Changing a nanobody against an AsnC/Lrp ligand binding domain

The target is the transcription regulator AsnC/Lrp ligand binding domain-containing protein from Candidatus Bathyarchaeota.

Target sequence: MEQALILGKISHRVPKDIINKFRKIRGVSEANLIFGPYDFYATIQTETKERMGDIAFQIRSIEGVLDSLTCYVVSFSDIRPEATGSGIE

Starting nanobody, numbered sequentially along the chain: DVQLVESGGGLVQAGGSLGLSCAASGTNDGLRPTGWYRQAPGKQREMVATSFTDGSTKYADSAKGRFTISRDNAKNTVYLQMNSLKPEDTAVYYCNYFTFAPGEPDKSYWGQGTQVTVSS

The two are predicted to dock like this:
């Protein structure tokens, strides 16, 4: 199970249903508008990191999406292998 | 970075067929979604066909049943076989390669395009 967070920007004149379009993409578990440096987020769950790219591409391809940033969800052991051996098990 | 070179465009009679190819260089070894777009004079660029990393494909309604996207991952090349061509298929065809990396904006790479002209 691979997980990611996508943050993105949308144009001023997007359709009201843009968030529903994100939610219809297989692999998107949650999506909402937000107020901040980005305009929306979407969470992704999928089988592989490569499939994660397919989903990110589908989101970015929806009309009105201006930009996106994809962040992998990682475990602590993925970034600090020695910590896993010494600190967790 | 990724560089894309489209080829295979040209002039073809209506009802004819044409095969496009797009060679990518500078890619990493991971699979990425890739596809074909087109832009006719005075129109916005539109998706024609997409090849996803799991082997699935998506086509625009205008291309379904006539166009086939395929790829050769060993050659980093994506193809578009276009059959039963119509004058409304006349456009510049672009290939697209999508990448992303943690902490960086997601990127689409585009080639310079190849002209397809379908005469009636």
């Amino acid at each position: 199970m691979e997980q990611a967070l996508i943050l993105g920007k949308i144009s001023h004149r997007v359709p009201k249903d843009i968030i529903n379009k994100f939610r219809k993409i297989r692999g998107v578990s949650e999506a909402n508008l937000i107020f901040g440096p980005y305009d929306f987020y979407a969470t992704i769950q999928t089988e592989t990191k490569e499939r994660m790219g397919d989903i990110a591409f589908q989101i970015r391809s929806i009309e009105g999406v201006l930009d996106s940033l994809t962040c992998y969800v990682v475990s602590f052991s993925d970034i600090r292998p020695e910590a896993t051996g010494s600190g967790i098990e | 970075d990724v560089q894309l070179v489209e080829s295979g465009g040209g002039l073809v009679q209506a009802g004819g067929s044409l095969g496009l190819s797009c060679a990518a260089s500078g890619t990493n070894d991971g699979l990425r979604p890739t596809g074909w777009y087109r832009q006719a004079p005075g129109k916005q660029r539109e998706m024609v066909a997409t090849s996803f990393t799991d082997g699935s494909t998506k086509y625009a309604d205008s291309a379904k049943g006539r166009f086939t996207i395929s790829r050769d991952n060993a050659k980093n090349t994506v193809y578009l076989q276009m059959n039963s061509l119509k004058p409304e298929d006349t456009a510049v065809y672009y290939c697209n390669y999508f990448t992303f990396a943690p902490g960086e904006p997601d990127k689409s790479y585009w080639g310079q395009g190849t002209q397809v002209t379908v005469s009636s």

All structures and binding effects described here are computed predictions, not laboratory measurements.

Q: What does F100A, in CDR3, do to the starting nanobody?

A: It is predicted to be advantageous. F100 lies against target M52, G53, T70 and Y72. Alanine keeps the T70 contact, gives up the other packing and forms a backbone hydrogen bond to Y72, while binder F52 gains contact with target F57. Removing the ring probably lets the loop settle against the target's strand. This variant becomes the reference, the design on which further changes are made and judged.

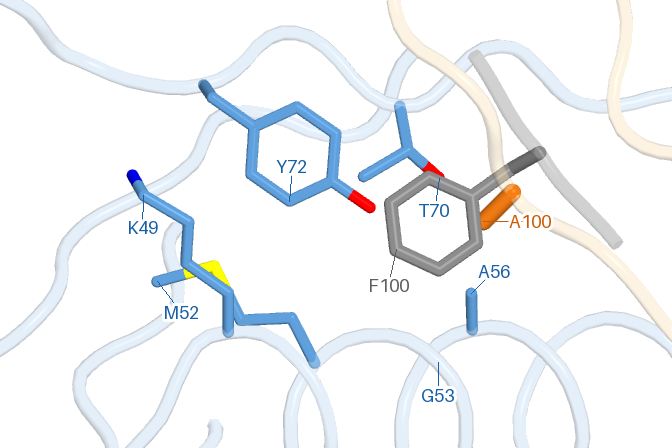
F100A beside target M52, G53, T70 and Y72, with the old side chain gray, the new one orange and target residues blue. The close-ups each come from a single predicted structure, whose polar contacts are dashed; a bond that most other predictions lack is treated as absent in the text.

Q: How does D29S+F98N, in CDR1 and CDR3, compare with the reference?

A: The pair is predicted to destabilize the complex and is dropped. Neither residue at 29 has a lasting target contact. F98 covers A56, F57 and R60 on the target's helix, whereas asparagine touches F57 and hydrogen-bonds to R60. Binder D106 and S108 also gain contacts with R60. These additions may be a poor trade for a broad nonpolar ring, though F98N is not tested alone.

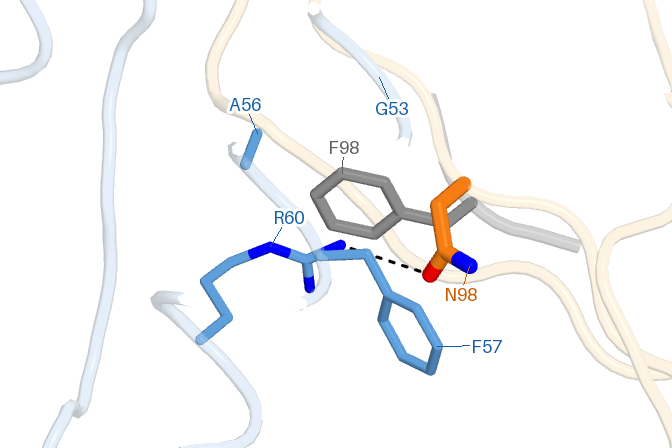
F98N with target G53, A56, F57 and R60.

Q: What follows from T53M+F98A, in CDR2 and CDR3?

A: This variant is predicted to be severely damaging, and the reference stays. No reliable bound arrangement emerges. In the reference, T53 touches target E50 and hydrogen-bonds to target D54 through both backbone and side chain. Methionine lacks the hydroxyl, and alanine at 98 lacks the ring that covers the helix, so either loss could be responsible.

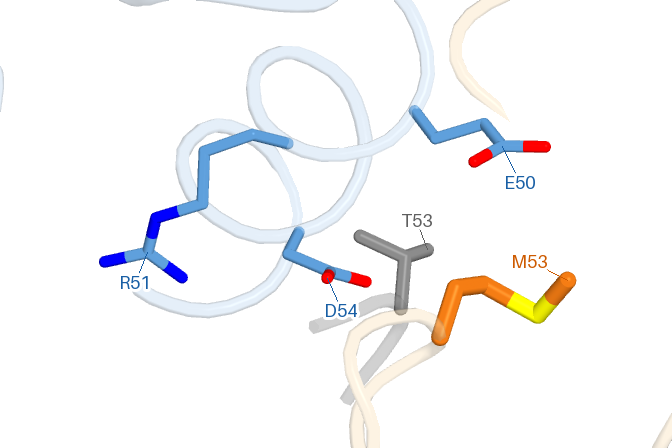
T53M with target E50, R51 and D54.

Q: What is the effect of D29L+P105R, in CDR1 and CDR3?

A: The changes are predicted to be tolerated, with no clear gain, and are not kept. Position 29 still makes no consistent contact. P105 rests against target L69, while arginine instead forms a salt bridge with target D67. An exposed charge pair competes with water and may only repay the lost packing.

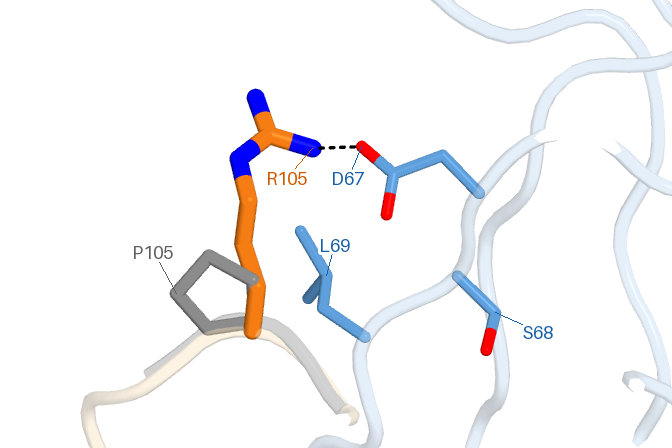
P105R with target D67, S68 and L69.

Q: How does the nanobody fare with R32Y+D106H, in CDR1 and CDR3?

A: Strong destabilization is predicted, so the variant is discarded. It cannot be placed on the target with any certainty. R32 has no regular contact to lose, but D106 hydrogen-bonds to target R60, S68 and T70 and lies against L69. A bulkier, mostly neutral histidine is unlikely to reproduce that network, making it the likelier cause.

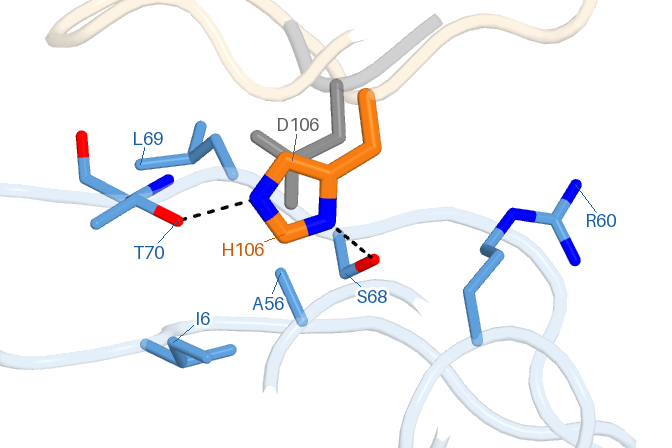
D106H with target A56, R60, S68, L69 and T70.

Q: What happens with F52L+S108Y, in CDR2 and CDR3?

A: Together they are predicted to stabilize the complex, and both enter the reference. Leucine touches the same target residues as F52, namely D54, F57 and Q58. S108 has no persistent partner, but tyrosine reaches target F57 and R60 and hydrogen-bonds to S61. Its ring plausibly extends the nonpolar cover over the helix, although the credit cannot be divided. Binder T53 loses its packing with target E50, and P105 its packing with L69.

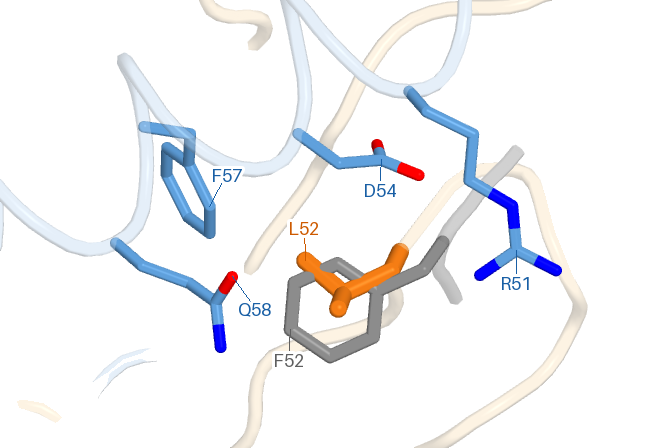
F52L with target R51, D54, F57 and Q58.

Q: What does D29L+R32Y, both in CDR1, do?

A: This combination is predicted to be advantageous and becomes the reference. Neither position holds a sustained target contact before or after. Elsewhere, binder K58 gains packing and a hydrogen bond with target Q58, while Y108 loses its bond to S61. The contacts do not readily explain the gain, which may come indirectly from loop shape. The result also strengthens the suspicion that D106H drove the earlier loss with R32Y.

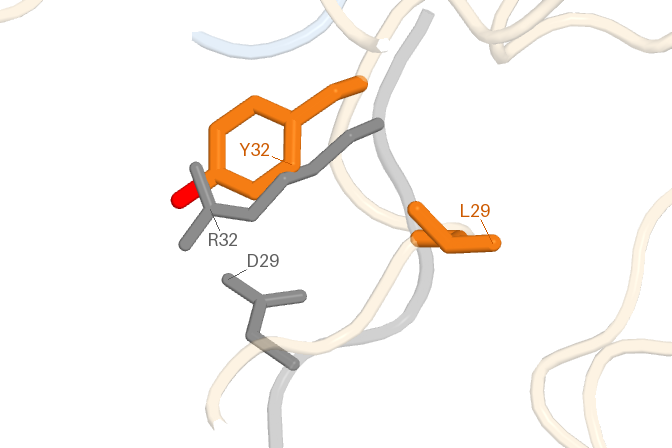
D29L and R32Y, with the old binder laid onto the new pose and no target residue near enough to draw.

Q: How does L31K+T99V, in CDR1 and CDR3, turn out?

A: It is predicted to be damaging and is set aside. L31 only grazes target E50, and lysine makes no lasting contact despite its complementary charge. Position 99 stays clear of the target either way. Binder Y32 gains contact with target G53 and T53 bonds to the E50 backbone, but the bond from K58 to target Q58 and the packing of A100 with target T70 disappear. This suggests a less favorable seating of the loops.

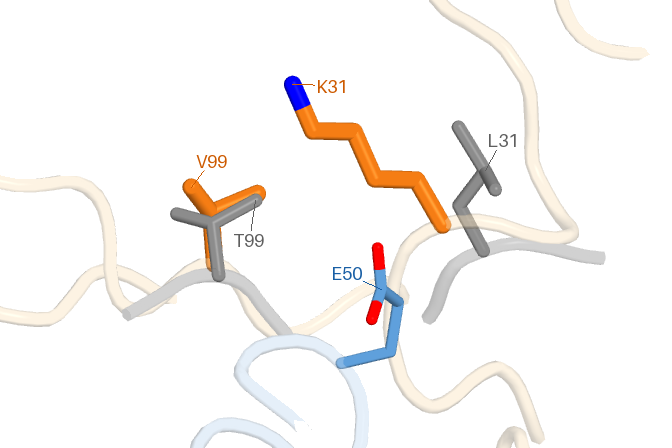
L31K and T99V with target E50.

Q: What comes of L52F+T53S, both in CDR2?

A: The model predicts that they destabilize the complex, so neither is retained. Phenylalanine meets the same three target residues as leucine. Serine keeps both hydrogen bonds to target D54 and adds one to the E50 backbone, but loses threonine's packing with D54. Binder D54 also loses packing with target R51, and binder K58 leaves target Q58. Preserving hydrogen bonds seems insufficient when the fit around them shifts.

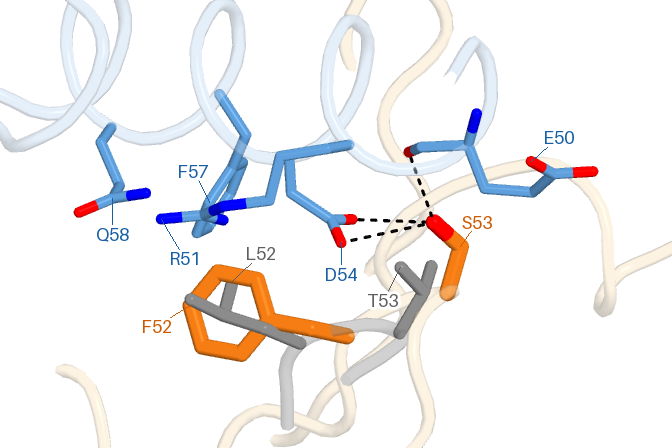
L52F and T53S with target E50, R51, D54, F57 and Q58.

Q: What does D106K, in CDR3, do on its own?

A: It is predicted to be highly damaging and is rejected. No dependable complex is obtained. Aspartate's short carboxylate suits hydrogen bonding to target S68 and T70, alongside a backbone pairing with S68. Lysine cannot accept those side-chain bonds and would bring positive charge near target R60. As a single change, it shows directly how sensitive the prediction is to this position.

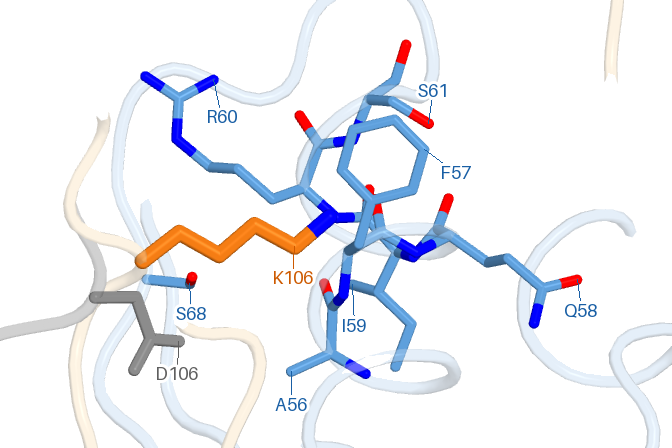
D106K laid onto the reference pose, with target A56, F57, R60, S61 and S68.

Q: What is the outcome of A100G+P102T, both in CDR3?

A: A large destabilization is predicted, leaving the reference unchanged. Glycine loses alanine's contact with target T70 and its backbone bond to Y72. Threonine only brushes the Y72 ring against which proline rests, and the bond from binder K58 to target Q58 goes too. Both changes add backbone freedom, which may loosen the loop. Smaller is apparently not always better at 100, although P102T could share the blame.

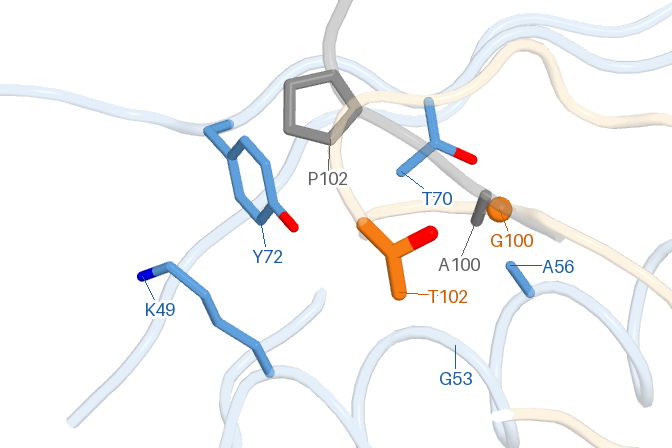
A100G and P102T with target G53, A56, T70 and Y72.

Q: How does P33A+D106E, in CDR1 and CDR3, perform?

A: The pair is predicted to be very damaging and is not carried forward. P33 contacts target G53, D54 and F57, while alanine reaches only F57. Glutamate gains a salt bridge with target R60 and hydrogen-bonds to L69 and T70, but loses every bond to S68. Binder K58 and A100 also lose contacts. The extra methylene may spoil the fit at the strand despite the conserved charge, though the lost proline is an equally plausible cost.

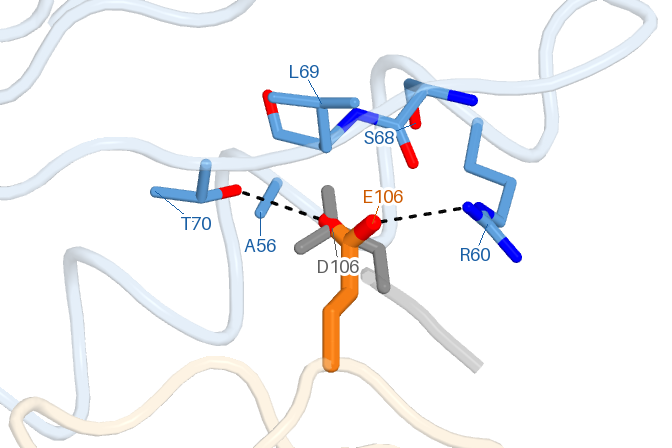
D106E with target A56, R60, S68, L69 and T70.

Q: What results from L52F+A101P, in CDR2 and CDR3?

A: The variant is predicted to destabilize the complex and is dropped. Position 52 keeps its partners, and both residues at 101 merely skim target Y72. Binder Y32 gains target G53, but K58 loses target Q58 and A100 loses its packing with T70. Both variants restoring F52 fare worse and break the K58 contact, which hints that leucine fits better, though each carries a second change.

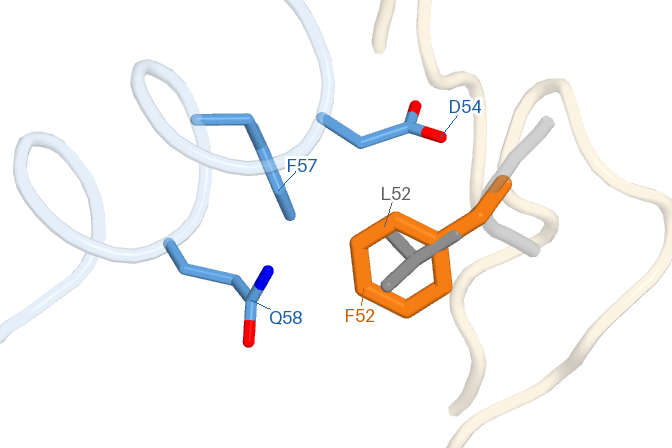
L52F with target D54, F57 and Q58.

Q: What about P33K+D54E, in CDR1 and CDR2?

A: These changes are predicted to be severely damaging and are discarded. The model finds no convincing way to dock the variant. Lysine puts a long, charged chain where compact P33 meets target G53, D54 and F57. Binder D54 forms a salt bridge with target R51 while lying near the like-charged target D54, so lengthening it could upset that balance. The two effects cannot be separated.

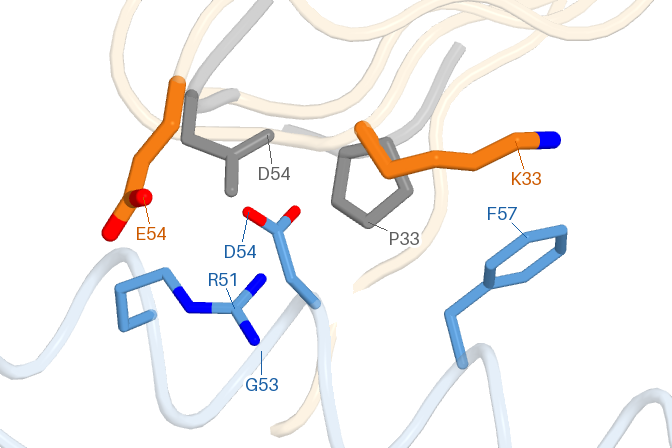
Binder changes D54E and P33K with target R51, G53, D54 and F57.

Q: How does P105I+D106S, both in CDR3, compare?

A: It is predicted to be damaging, so the reference stands. Isoleucine contacts target D67 and L69, improving on proline's faint touch of S68 and L69. Serine keeps hydrogen bonds to S68, including the backbone pairing, but loses aspartate's bonds to T70. Binder G103 gains a backbone bond to T70, while A100 loses both T70 and Y72. A short polar residue may preserve part of the network, which would fit a milder loss than in the other variants at 106.

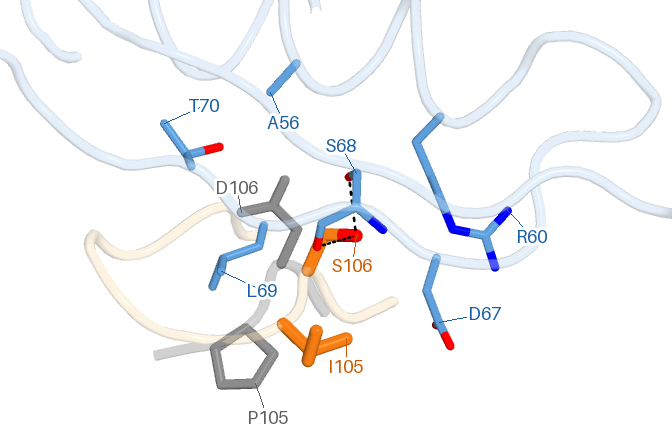
D106S and P105I with target R60, D67, S68, L69 and T70.

Q: What does A100F+Y108S, both in CDR3, do?

A: It is predicted to destabilize the complex greatly and is not kept. No trustworthy binding geometry remains. The changes restore the bulky ring where A100 meets target T70 and Y72, and remove the tyrosine covering target F57 and R60. This agrees with the earlier gains, but the starting design docks with both restored residues, so local contacts do not fully explain the size of the loss.

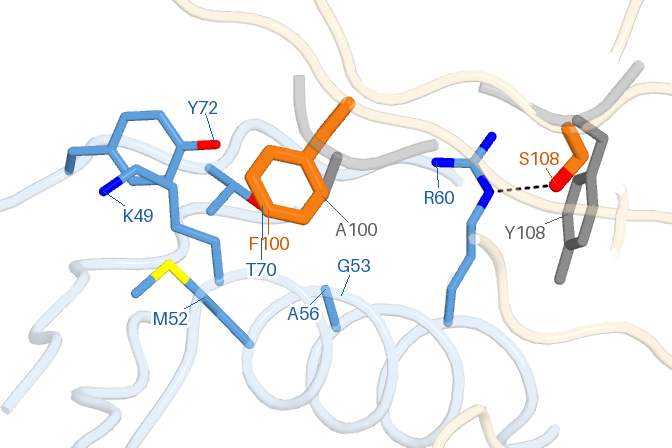
A100F and Y108S with target G53, A56, R60, T70 and Y72.

Q: What is the effect of L52V+T53D, both in CDR2?

A: The prediction is that they are strongly damaging, and the reference is retained. The shorter valine keeps target D54 but no longer reaches F57 or Q58. Aspartate at 53 loses both hydrogen bonds to target D54 and touches E50 instead, placing negative charge beside two acidic residues. Binder P33, D54 and K58 also lose contacts. Reduced packing and charge repulsion probably both contribute.

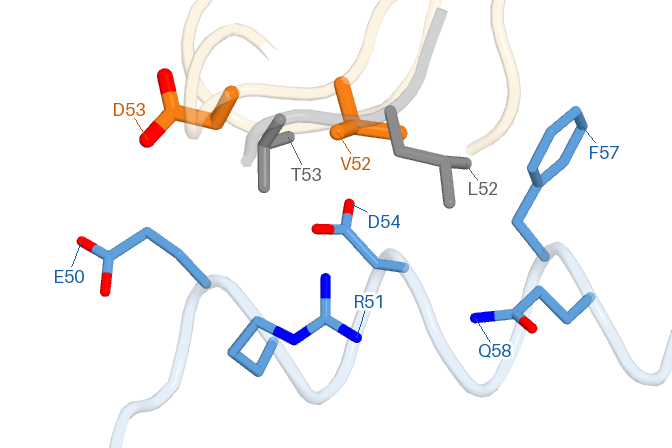
T53D and L52V with target E50, R51, D54, F57 and Q58.

The best design overall carries D29L+R32Y+F52L+F100A+S108Y. It is predicted to form a much more stable complex than the starting nanobody, with a confidently modelled interface.

Final sequence: DVQLVESGGGLVQAGGSLGLSCAASGTNLGLYPTGWYRQAPGKQREMVATSLTDGSTKYADSAKGRFTISRDNAKNTVYLQMNSLKPEDTAVYYCNYFTAAPGEPDKYYWGQGTQVTVSS

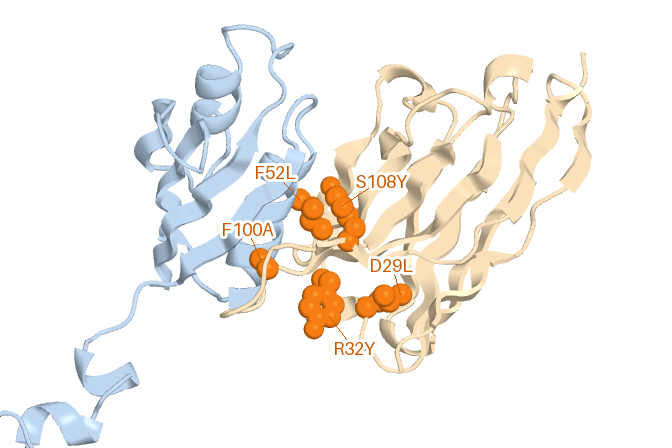
The whole final complex, with the target pale blue, the binder pale orange and side chains that differ from the start as orange spheres.

On the target's helix, the predictions favor nonpolar cover around F57, supplied by binder P33, T50, L52, F98 and Y108. That means a compact proline at 33, leucine at 52 and aromatic rings at 98 and 108. Polar contacts border this patch: neutral T53 hydrogen-bonds to target D54, binder D54 pairs with target R51, and K58 bonds to target Q58.

Along the target's strand, they favor a short carboxylate at 106 for S68 and T70, alanine at 100 beside T70 and Y72, and proline at 102 against Y72. L29 and Y32 are favored as a pair, without a clear contact-based reason.

The predictions argue most directly against lysine at 106 and phenylalanine at 100. Paired changes also warn against other replacements of D106, P33 or T53, especially an acid at 53, and against shrinking L52 or F98 or making the loop at 100 and 102 more flexible. Neither variant that gains a salt bridge through its changed residue improves on the reference, so preserving the existing fit appears to matter more than adding charge pairs.